Shaping a nanobody against the antitoxin HigA

The starting design is a 116-residue nanobody (VHH) directed at HigA, an HTH-type transcriptional regulator and antitoxin. Every structure and outcome here is computed, and none comes from an assay.

Target sequence, possibly a single domain: MSELVKQAIKHWPFVSPLLCKPKTESDYDVLAQALDELLDLIGEDESNPLMSLVDIIGDWIEAYDLEHWPMPGDGA

Starting nanobody: EVQLVESGGGLVQPGRSLTLSCAASGFPFRIHPMGWYRQAPGKQRELVAAIIFRRTNYADSVKGRFTISRDNAKNSIYLQMNSLRPEDTALYYCAAKDRAGEPPYWGQGTQVTVSS

The predicted pose of the binder on its target:
Amino acid sequence: MSELVKQAIKHWPFVSPLLCKPKTESDYDVLAQALDELLDLIGEDESNPLMSLVDIIGDWIEAYDLEHWPMPGDGA
Amino acid sequence: EVQLVESGGGLVQPGRSLTLSCAASGFPFRIHPMGWYRQAPGKQRELVAAIIFRRTNYADSVKGRFTISRDNAKNSIYLQMNSLRPEDTALYYCAAKDRAGEPPYWGQGTQVTVSS
């Protein structure tokens, strides 16, 4: 078993309740608030290790909004 | 409490450029989905450009000519419209997402007319 998987088994139970793709509007609200708070903590420090967490949550927020926000019609 | 105030519309010649602005208030601006819609006479209102956190999306008819951007310090989004064509003539609305399944919040609209 790889070291990565050993560490994931050890730590994932503490992370997974906090970090799941949103399935409901309530899930989305929690993640959106967290994203805004992370951006405040990071400020302009793009080297902050939390930037990877911002990227993960950001990807999920974007995907959720693209699914639920009216998409562009045929603009032509 | 949500307020959207558009500006920058006008009459321009084909091939010219115009920048629309929308000042927003009443919601957390930085990650909130926003966009520009337009409605030409006799046509349905259509989404022209959207900005969702870090992503932008455009209608095919405006790709490469229009650019949406956001200035978080000014709580504003912009639509830079280049190479304008007569078919871009429409009433342009700033919009902000409400909740999933709800219609967006709308501004009052700003008229863009592209004519010789």

Numbering is sequential along each chain and follows no antibody scheme. The nanobody sits against acidic helices and the loop that follows them. In its CDR1, R30 forms salt bridges with target D36 and D40, while I31 rests on target A32 and L35. In CDR2, F53 lies against target L35, L39, G58 and E62, and R54 pairs with target D55, D59 and E62. Binder P33 and CDR3's K97 both meet target D65 and W69, and framework L47 reaches target M71 and P72. Each round makes one or more swaps in the parent, meaning the best nanobody so far.

1. R30K/I52H/F53L/R99N changes the arginine paired with target D36 and D40, the isoleucine on target E62, D65 and L66, the ring against target L35 and G58, and a CDR3 arginine that grazes target E25 and D29. The set is worth a look because it is predicted to impair binding severely. No reliable pose emerges, so the loss cannot be traced to any one contact. The parent stays.

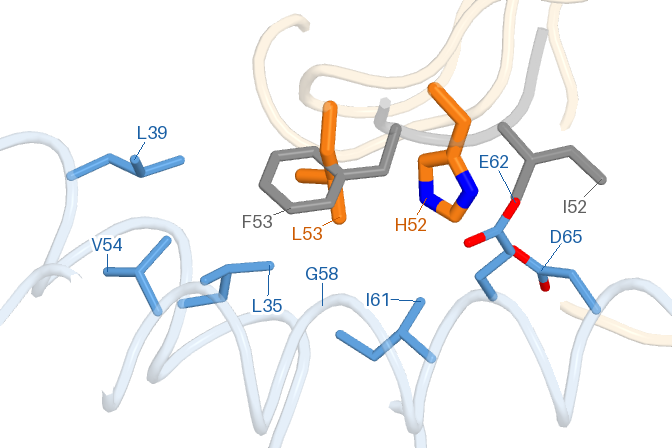
F53L and I52H near target L35, L39, G58, E62 and D65, with old side chains in gray, new ones in orange and target residues in blue. Only one of the repeated predictions is pictured each time, with dashes for its possible hydrogen bonds; the text follows the consensus of the predictions, so the two can differ.

2. A50L/F53V/A59R/K97V enlarges two alanines that skim the target's loop, trims the ring on target L35 and G58, and removes the lysine on target D65 and W69. Evaluated for predicted binding, the set is strongly unfavorable and is dropped. The variant cannot be placed with confidence, leaving both crowding and lost packing as possible causes.

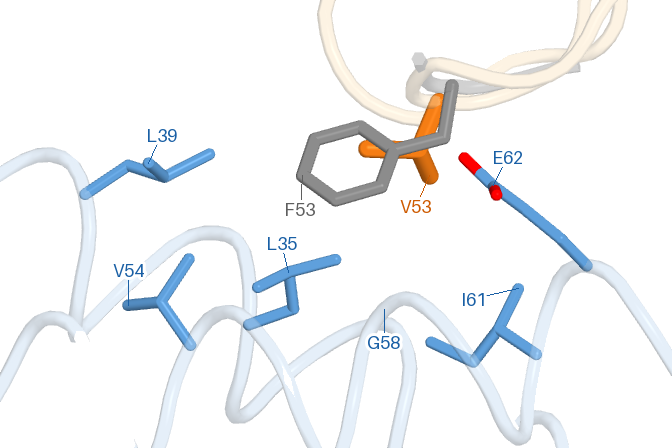
F53V among target L35, L39, G58 and E62.

3. P33D replaces the CDR1 proline resting on target D65 and W69. The bottom line is poorer predicted binding, so the proline stays. There is no dependable pose to inspect, but a carboxylate beside target D65 would plausibly be repelled, and CDR1 may also miss proline's rigidity.

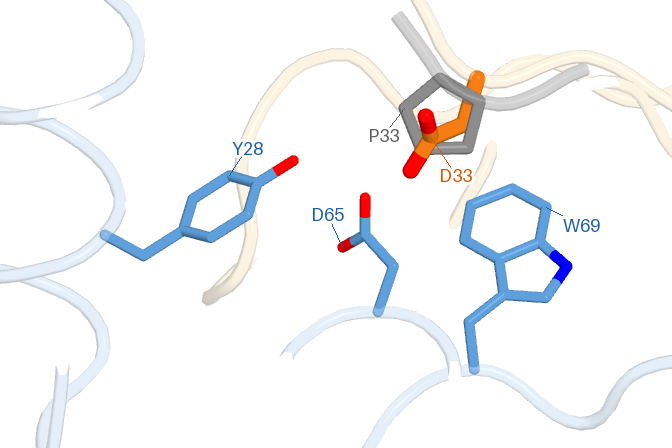
P33D beside target Y28, D65 and W69.

4. I31F/F53R/R55S/R99G alters both residues touching target L35, the arginine lying on target E62 and L66, and the lightly engaged CDR3 arginine. The computed result is weaker binding, and the parent is kept. With the pose uncertain, the contributions of the four swaps cannot be separated.

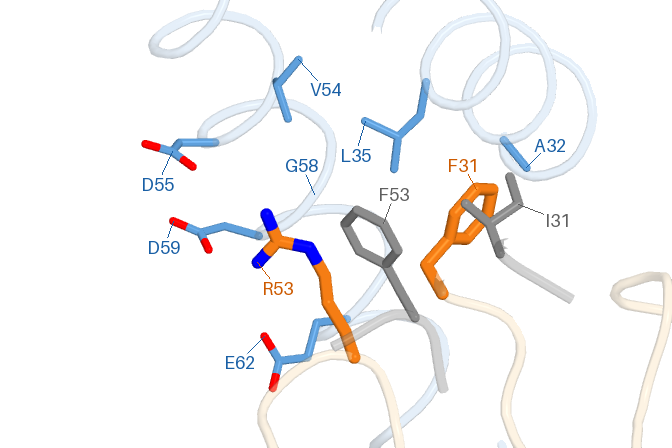
F53R and I31F with target A32, L35, D55, G58, D59 and E62.

5. I31L/F53N/R54L/A59L changes the same pair on target L35, the arginine bridging target D55, D59 and E62, and an alanine near target P72 and G73. When these swaps enter the parent, predicted binding declines sharply, and none is kept. No convincing pose results. Giving up an aromatic contact and salt bridges together is a plausible cause.

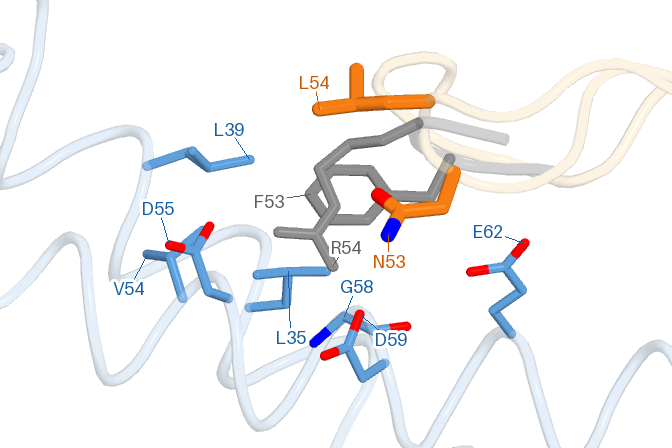
F53N and R54L facing target L35, L39, D55, D59 and E62.

6. H32Y/M34S/R99G/P104L involves residues with little hold on HigA. Binder H32 has no steady contact, M34 and P104 brush target W69, and R99 grazes target E25 and D29. In silico, the set should raise affinity, and it becomes the parent. Binder Y32 now lies against target Y28 and A32 and hydrogen-bonds to target D29, while L104 meets target W69. Binder A100 trades target E25 and H68 for Y28 and D29, and K97 leaves target D65. The added tyrosine and leucine packing may explain the gain, though this round isolates neither.

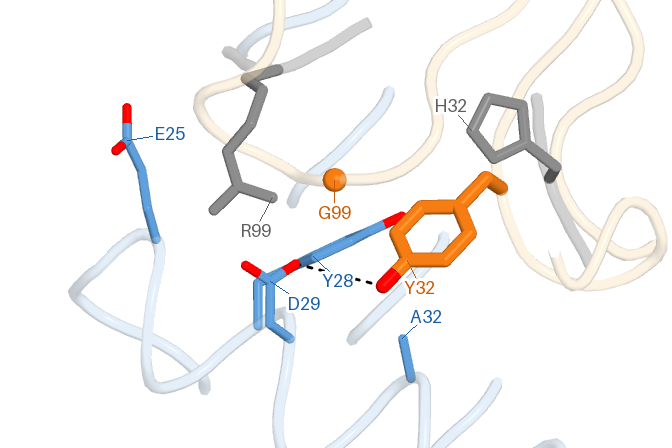
H32Y and R99G near target E25, Y28, D29 and A32.

7. I52Y replaces the CDR2 isoleucine lying across target E62, D65 and L66. This swap merits attention because it improves modelled binding, and it is carried forward. The tyrosine keeps those contacts and adds hydrogen bonds to target D74 and the backbone of target M71, although binder F53 and R54 give up some packing. A long ring with a polar tip probably suits a position that can cover the helix and reach the loop.

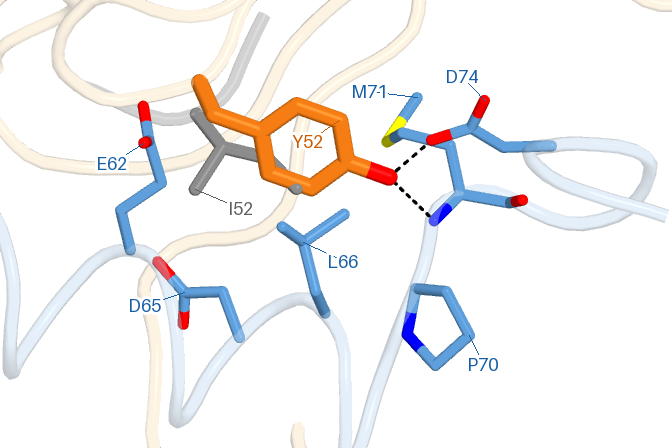
I52Y with target E62, D65, L66, P70, M71 and D74.

8. P33L/Y52K/R54M changes the proline now on target D65 and M71, the tyrosine spanning helix and loop, and the arginine paired with target D55. On predicted binding, the call is heavily unfavorable, so the parent stands. The variant has no trustworthy pose. Whatever attraction a lysine offers this acidic surface, it apparently cannot offset the combined losses.

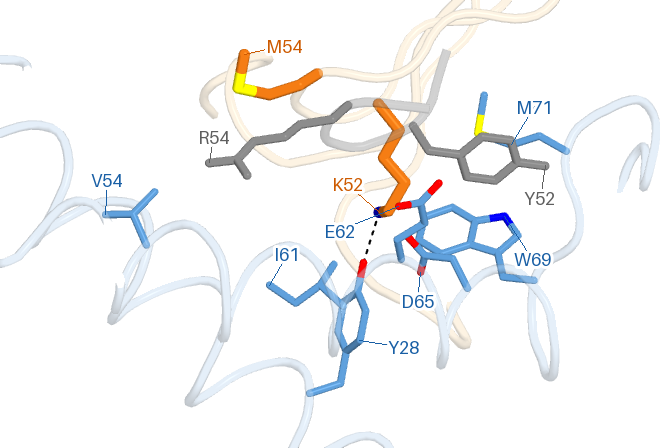
Y52K and R54M near target V54, I61, E62, D65, W69 and M71.

9. I31V/F53N/N57G/G99N alters the isoleucine on target A32, L35 and D36, the ring on target L35 and G58, the asparagine bonded to target D74, and a glycine near target Y28. The upshot is much poorer predicted binding, and the set is discarded. Binder V31 keeps the old contacts and N99 gains target E25 and Y28, but G57 loses target D74. Binder N53 hydrogen-bonds to target G58 and E62 while losing target L35. Polar bonds may be a poor substitute for that hydrophobic contact, though the other swaps could share the blame.

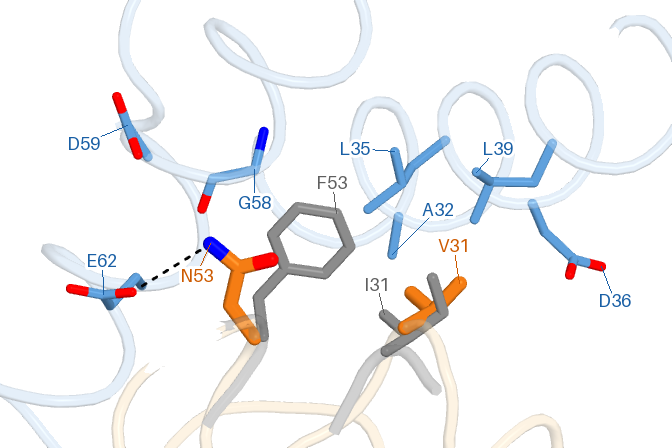
I31V and F53N beside target A32, L35, D36, G58 and E62.

10. I31V alone takes one carbon from the side chain on target A32, L35 and D36. Computed binding is essentially unaltered, and the parent keeps its isoleucine. Valine reaches the same residues, while binder P28 picks up target D36 and R54 regains its salt bridge to target D59. This tolerance suggests that the loss in round 9 comes from the other swaps.

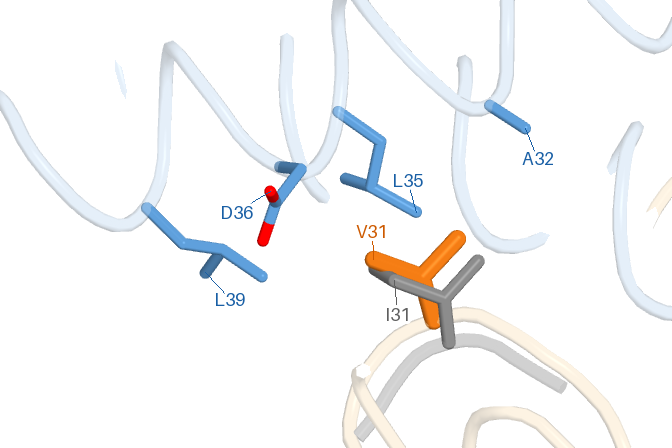
I31V against target A32, L35, D36 and L39.

11. K97Q puts a shorter, neutral side chain in place of the CDR3 lysine lying on target W69. With this swap in the parent, expected binding falls steeply, so lysine is retained. No firm pose is found. Lysine can lay its carbon chain and positive charge against a tryptophan ring, and it complements an acidic target, so losing either feature could matter.

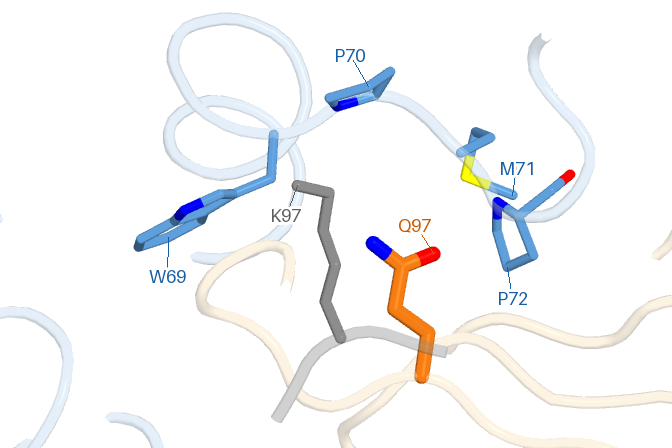
K97Q near target W69, P70, M71 and P72.

12. Y32W/P33N/S34L/R55H changes the tyrosine on target Y28 and A32, the proline on target D65 and M71, a serine just reaching target M71, and the arginine on target E62 and L66. In silico, these swaps should lower affinity greatly, and they are left behind. The pose is too uncertain for contacts to explain why, although round 3 makes the loss of proline one suspect.

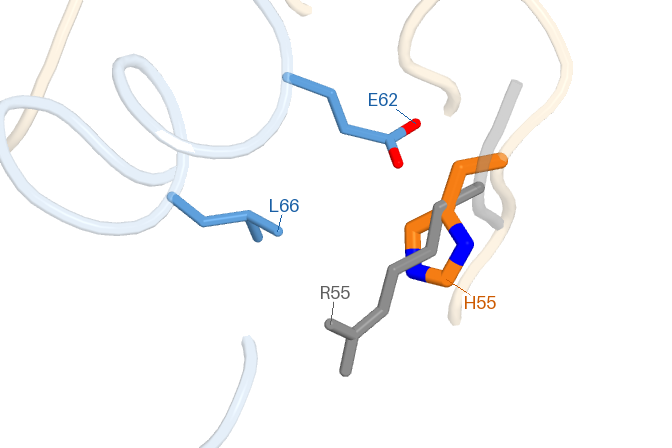
R55H, with the variant laid onto the parent's pose, beside target E62 and L66.

13. I31V/N57E/D98P shortens the isoleucine on target A32, L35 and D36, replaces the asparagine bonded to target D74, and changes a CDR3 aspartate with no steady contact. The combination is of interest because it is predicted to improve binding, and it becomes the parent. The contacts hardly explain this. Binder P28 gains target D36, but V31 loses target A32, E57 only skims target L66, and P98 makes no lasting contact. Since I31V alone is neutral, the other swaps are the likelier source, perhaps through proline stiffening CDR3.

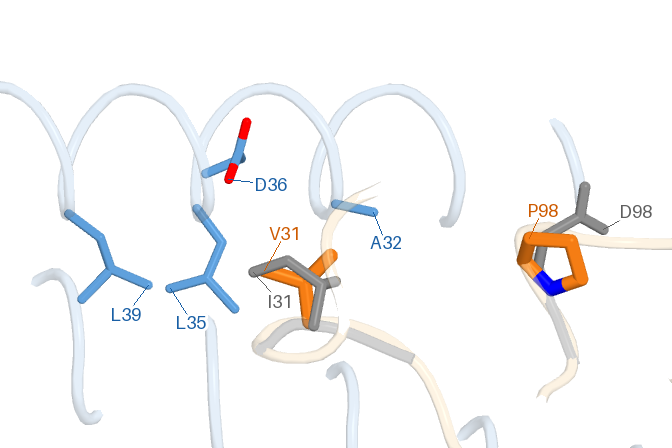
I31V and D98P, shown with target A32, L35, D36 and L39.

14. L104P restores the original proline where leucine now contacts target M71, P72 and G75. The bottom line is poorer modelled binding, and leucine stays. Proline makes no steady contact, and a new salt bridge from binder R55 to target E62 does not compensate. This single swap supports the idea that leucine helps by packing against the target's loop.

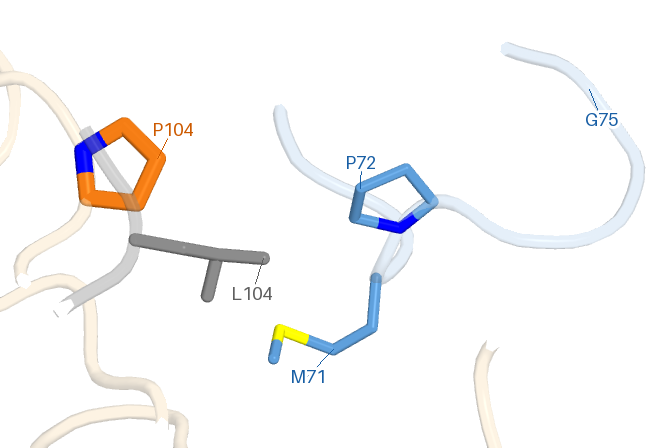
L104P beside target M71, P72 and G75.

15. P28T/F29L/L104P changes the proline on target D36, a phenylalanine with no steady target contact, and again the leucine on the target's loop. Computed binding is weaker, so the parent is unchanged. Binder T28 hydrogen-bonds to target D36 and L29 stays out of contact. Position 104 lets go of the loop, and binder P33, Y37 and L47 also lose packing there. As in round 14, a looser hold on the loop is the likely cause.

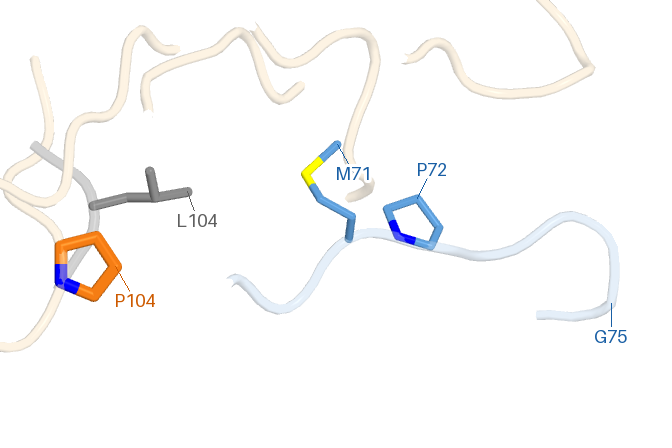
L104P, one of this round's swaps, with target M71, P72 and G75.

16. P28N/P33Y/R54N replaces the proline on target D36, the proline on target D65 and M71, and the arginine paired with target D55. When these are introduced, predicted binding drops far below the parent's, and none is kept. Binder N28 hydrogen-bonds to target D36, but Y33 loses target M71, and N54 retains the backbone bond to target E62 without the salt bridge. Binder L47, A50 and Y52 shed loop contacts too. Lost charge pairing and disturbed loop packing may both contribute.

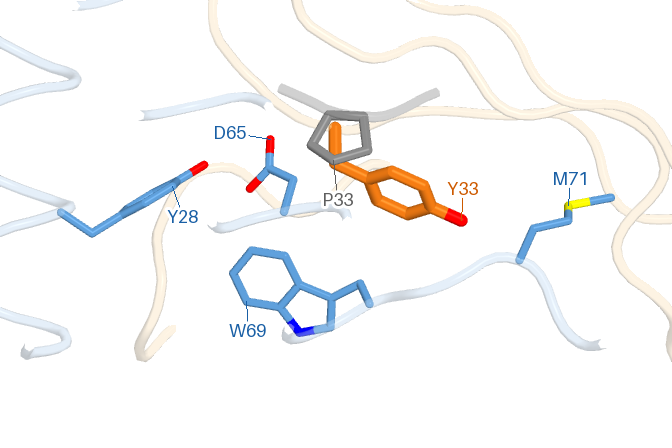
P33Y among target Y28, D65, W69 and M71.

17. P33D/R54I/K97R alters the proline on target D65 and M71, the arginine bridging to target D55, and the lysine on target W69. In silico, the set should lower affinity substantially, and the parent is retained. Binder R97 still rests on target W69, but I54 cannot form the salt bridge, and D33 puts a negative charge close to target D65. That fits the repulsion proposed in round 3, though its share of this loss is unknown.

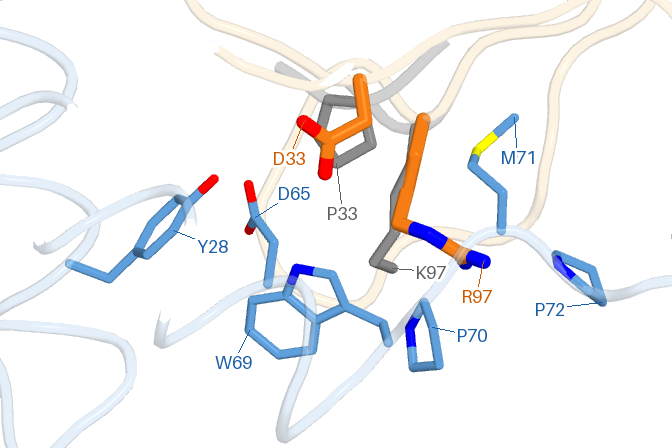
P33D and K97R near target Y28, D65, W69 and M71.

The best design overall comes from round 13. It carries I31V/H32Y/M34S/I52Y/N57E/D98P/R99G/P104L, has a confidently modelled interface, and is predicted to bind far better than the start.

Final nanobody: EVQLVESGGGLVQPGRSLTLSCAASGFPFRVYPSGWYRQAPGKQRELVAAIYFRRTEYADSVKGRFTISRDNAKNSIYLQMNSLRPEDTALYYCAAKPGAGEPLYWGQGTQVTVSS

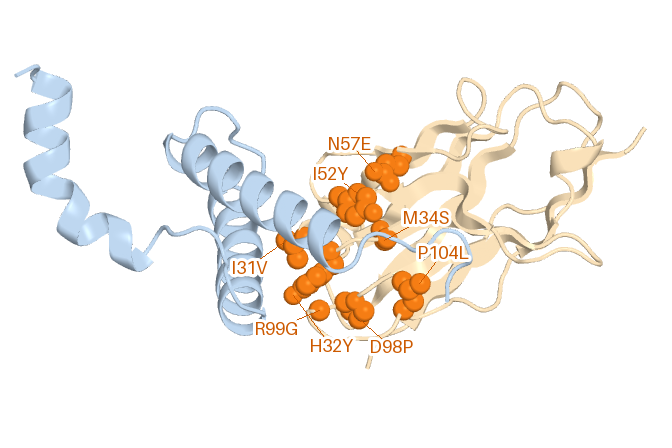
The whole final complex, with the target in pale blue, the binder in pale orange and side chains that differ from the start as orange spheres.

The predictions favor a binder that holds both HigA's acidic helices and the loop beyond them. Single swaps give the clearest support to four binder residues: tyrosine at 52 to span helix and loop, leucine at 104 against target M71 and P72, lysine at 97 on target W69, and proline at 33 beside target D65. Binder framework residues Y37, L47 and W106 add further loop contacts.

Along the helices, the evidence comes mostly from grouped swaps and is less certain. It favors aromatic side chains at binder 32, against target Y28 and A32, and at 53, against target L35 and G58. It also favors keeping binder arginines 30, 54 and 55 facing target D36, D40, D55 and E62. Binder position 31 accepts either isoleucine or valine.

The predictions argue against aspartate at binder 33, glutamine at 97 and proline at 104. Every set that replaces binder F53 or R54 also fares worse, even when it gains hydrogen bonds, so the predictions favor leaving that ring and that charge in place.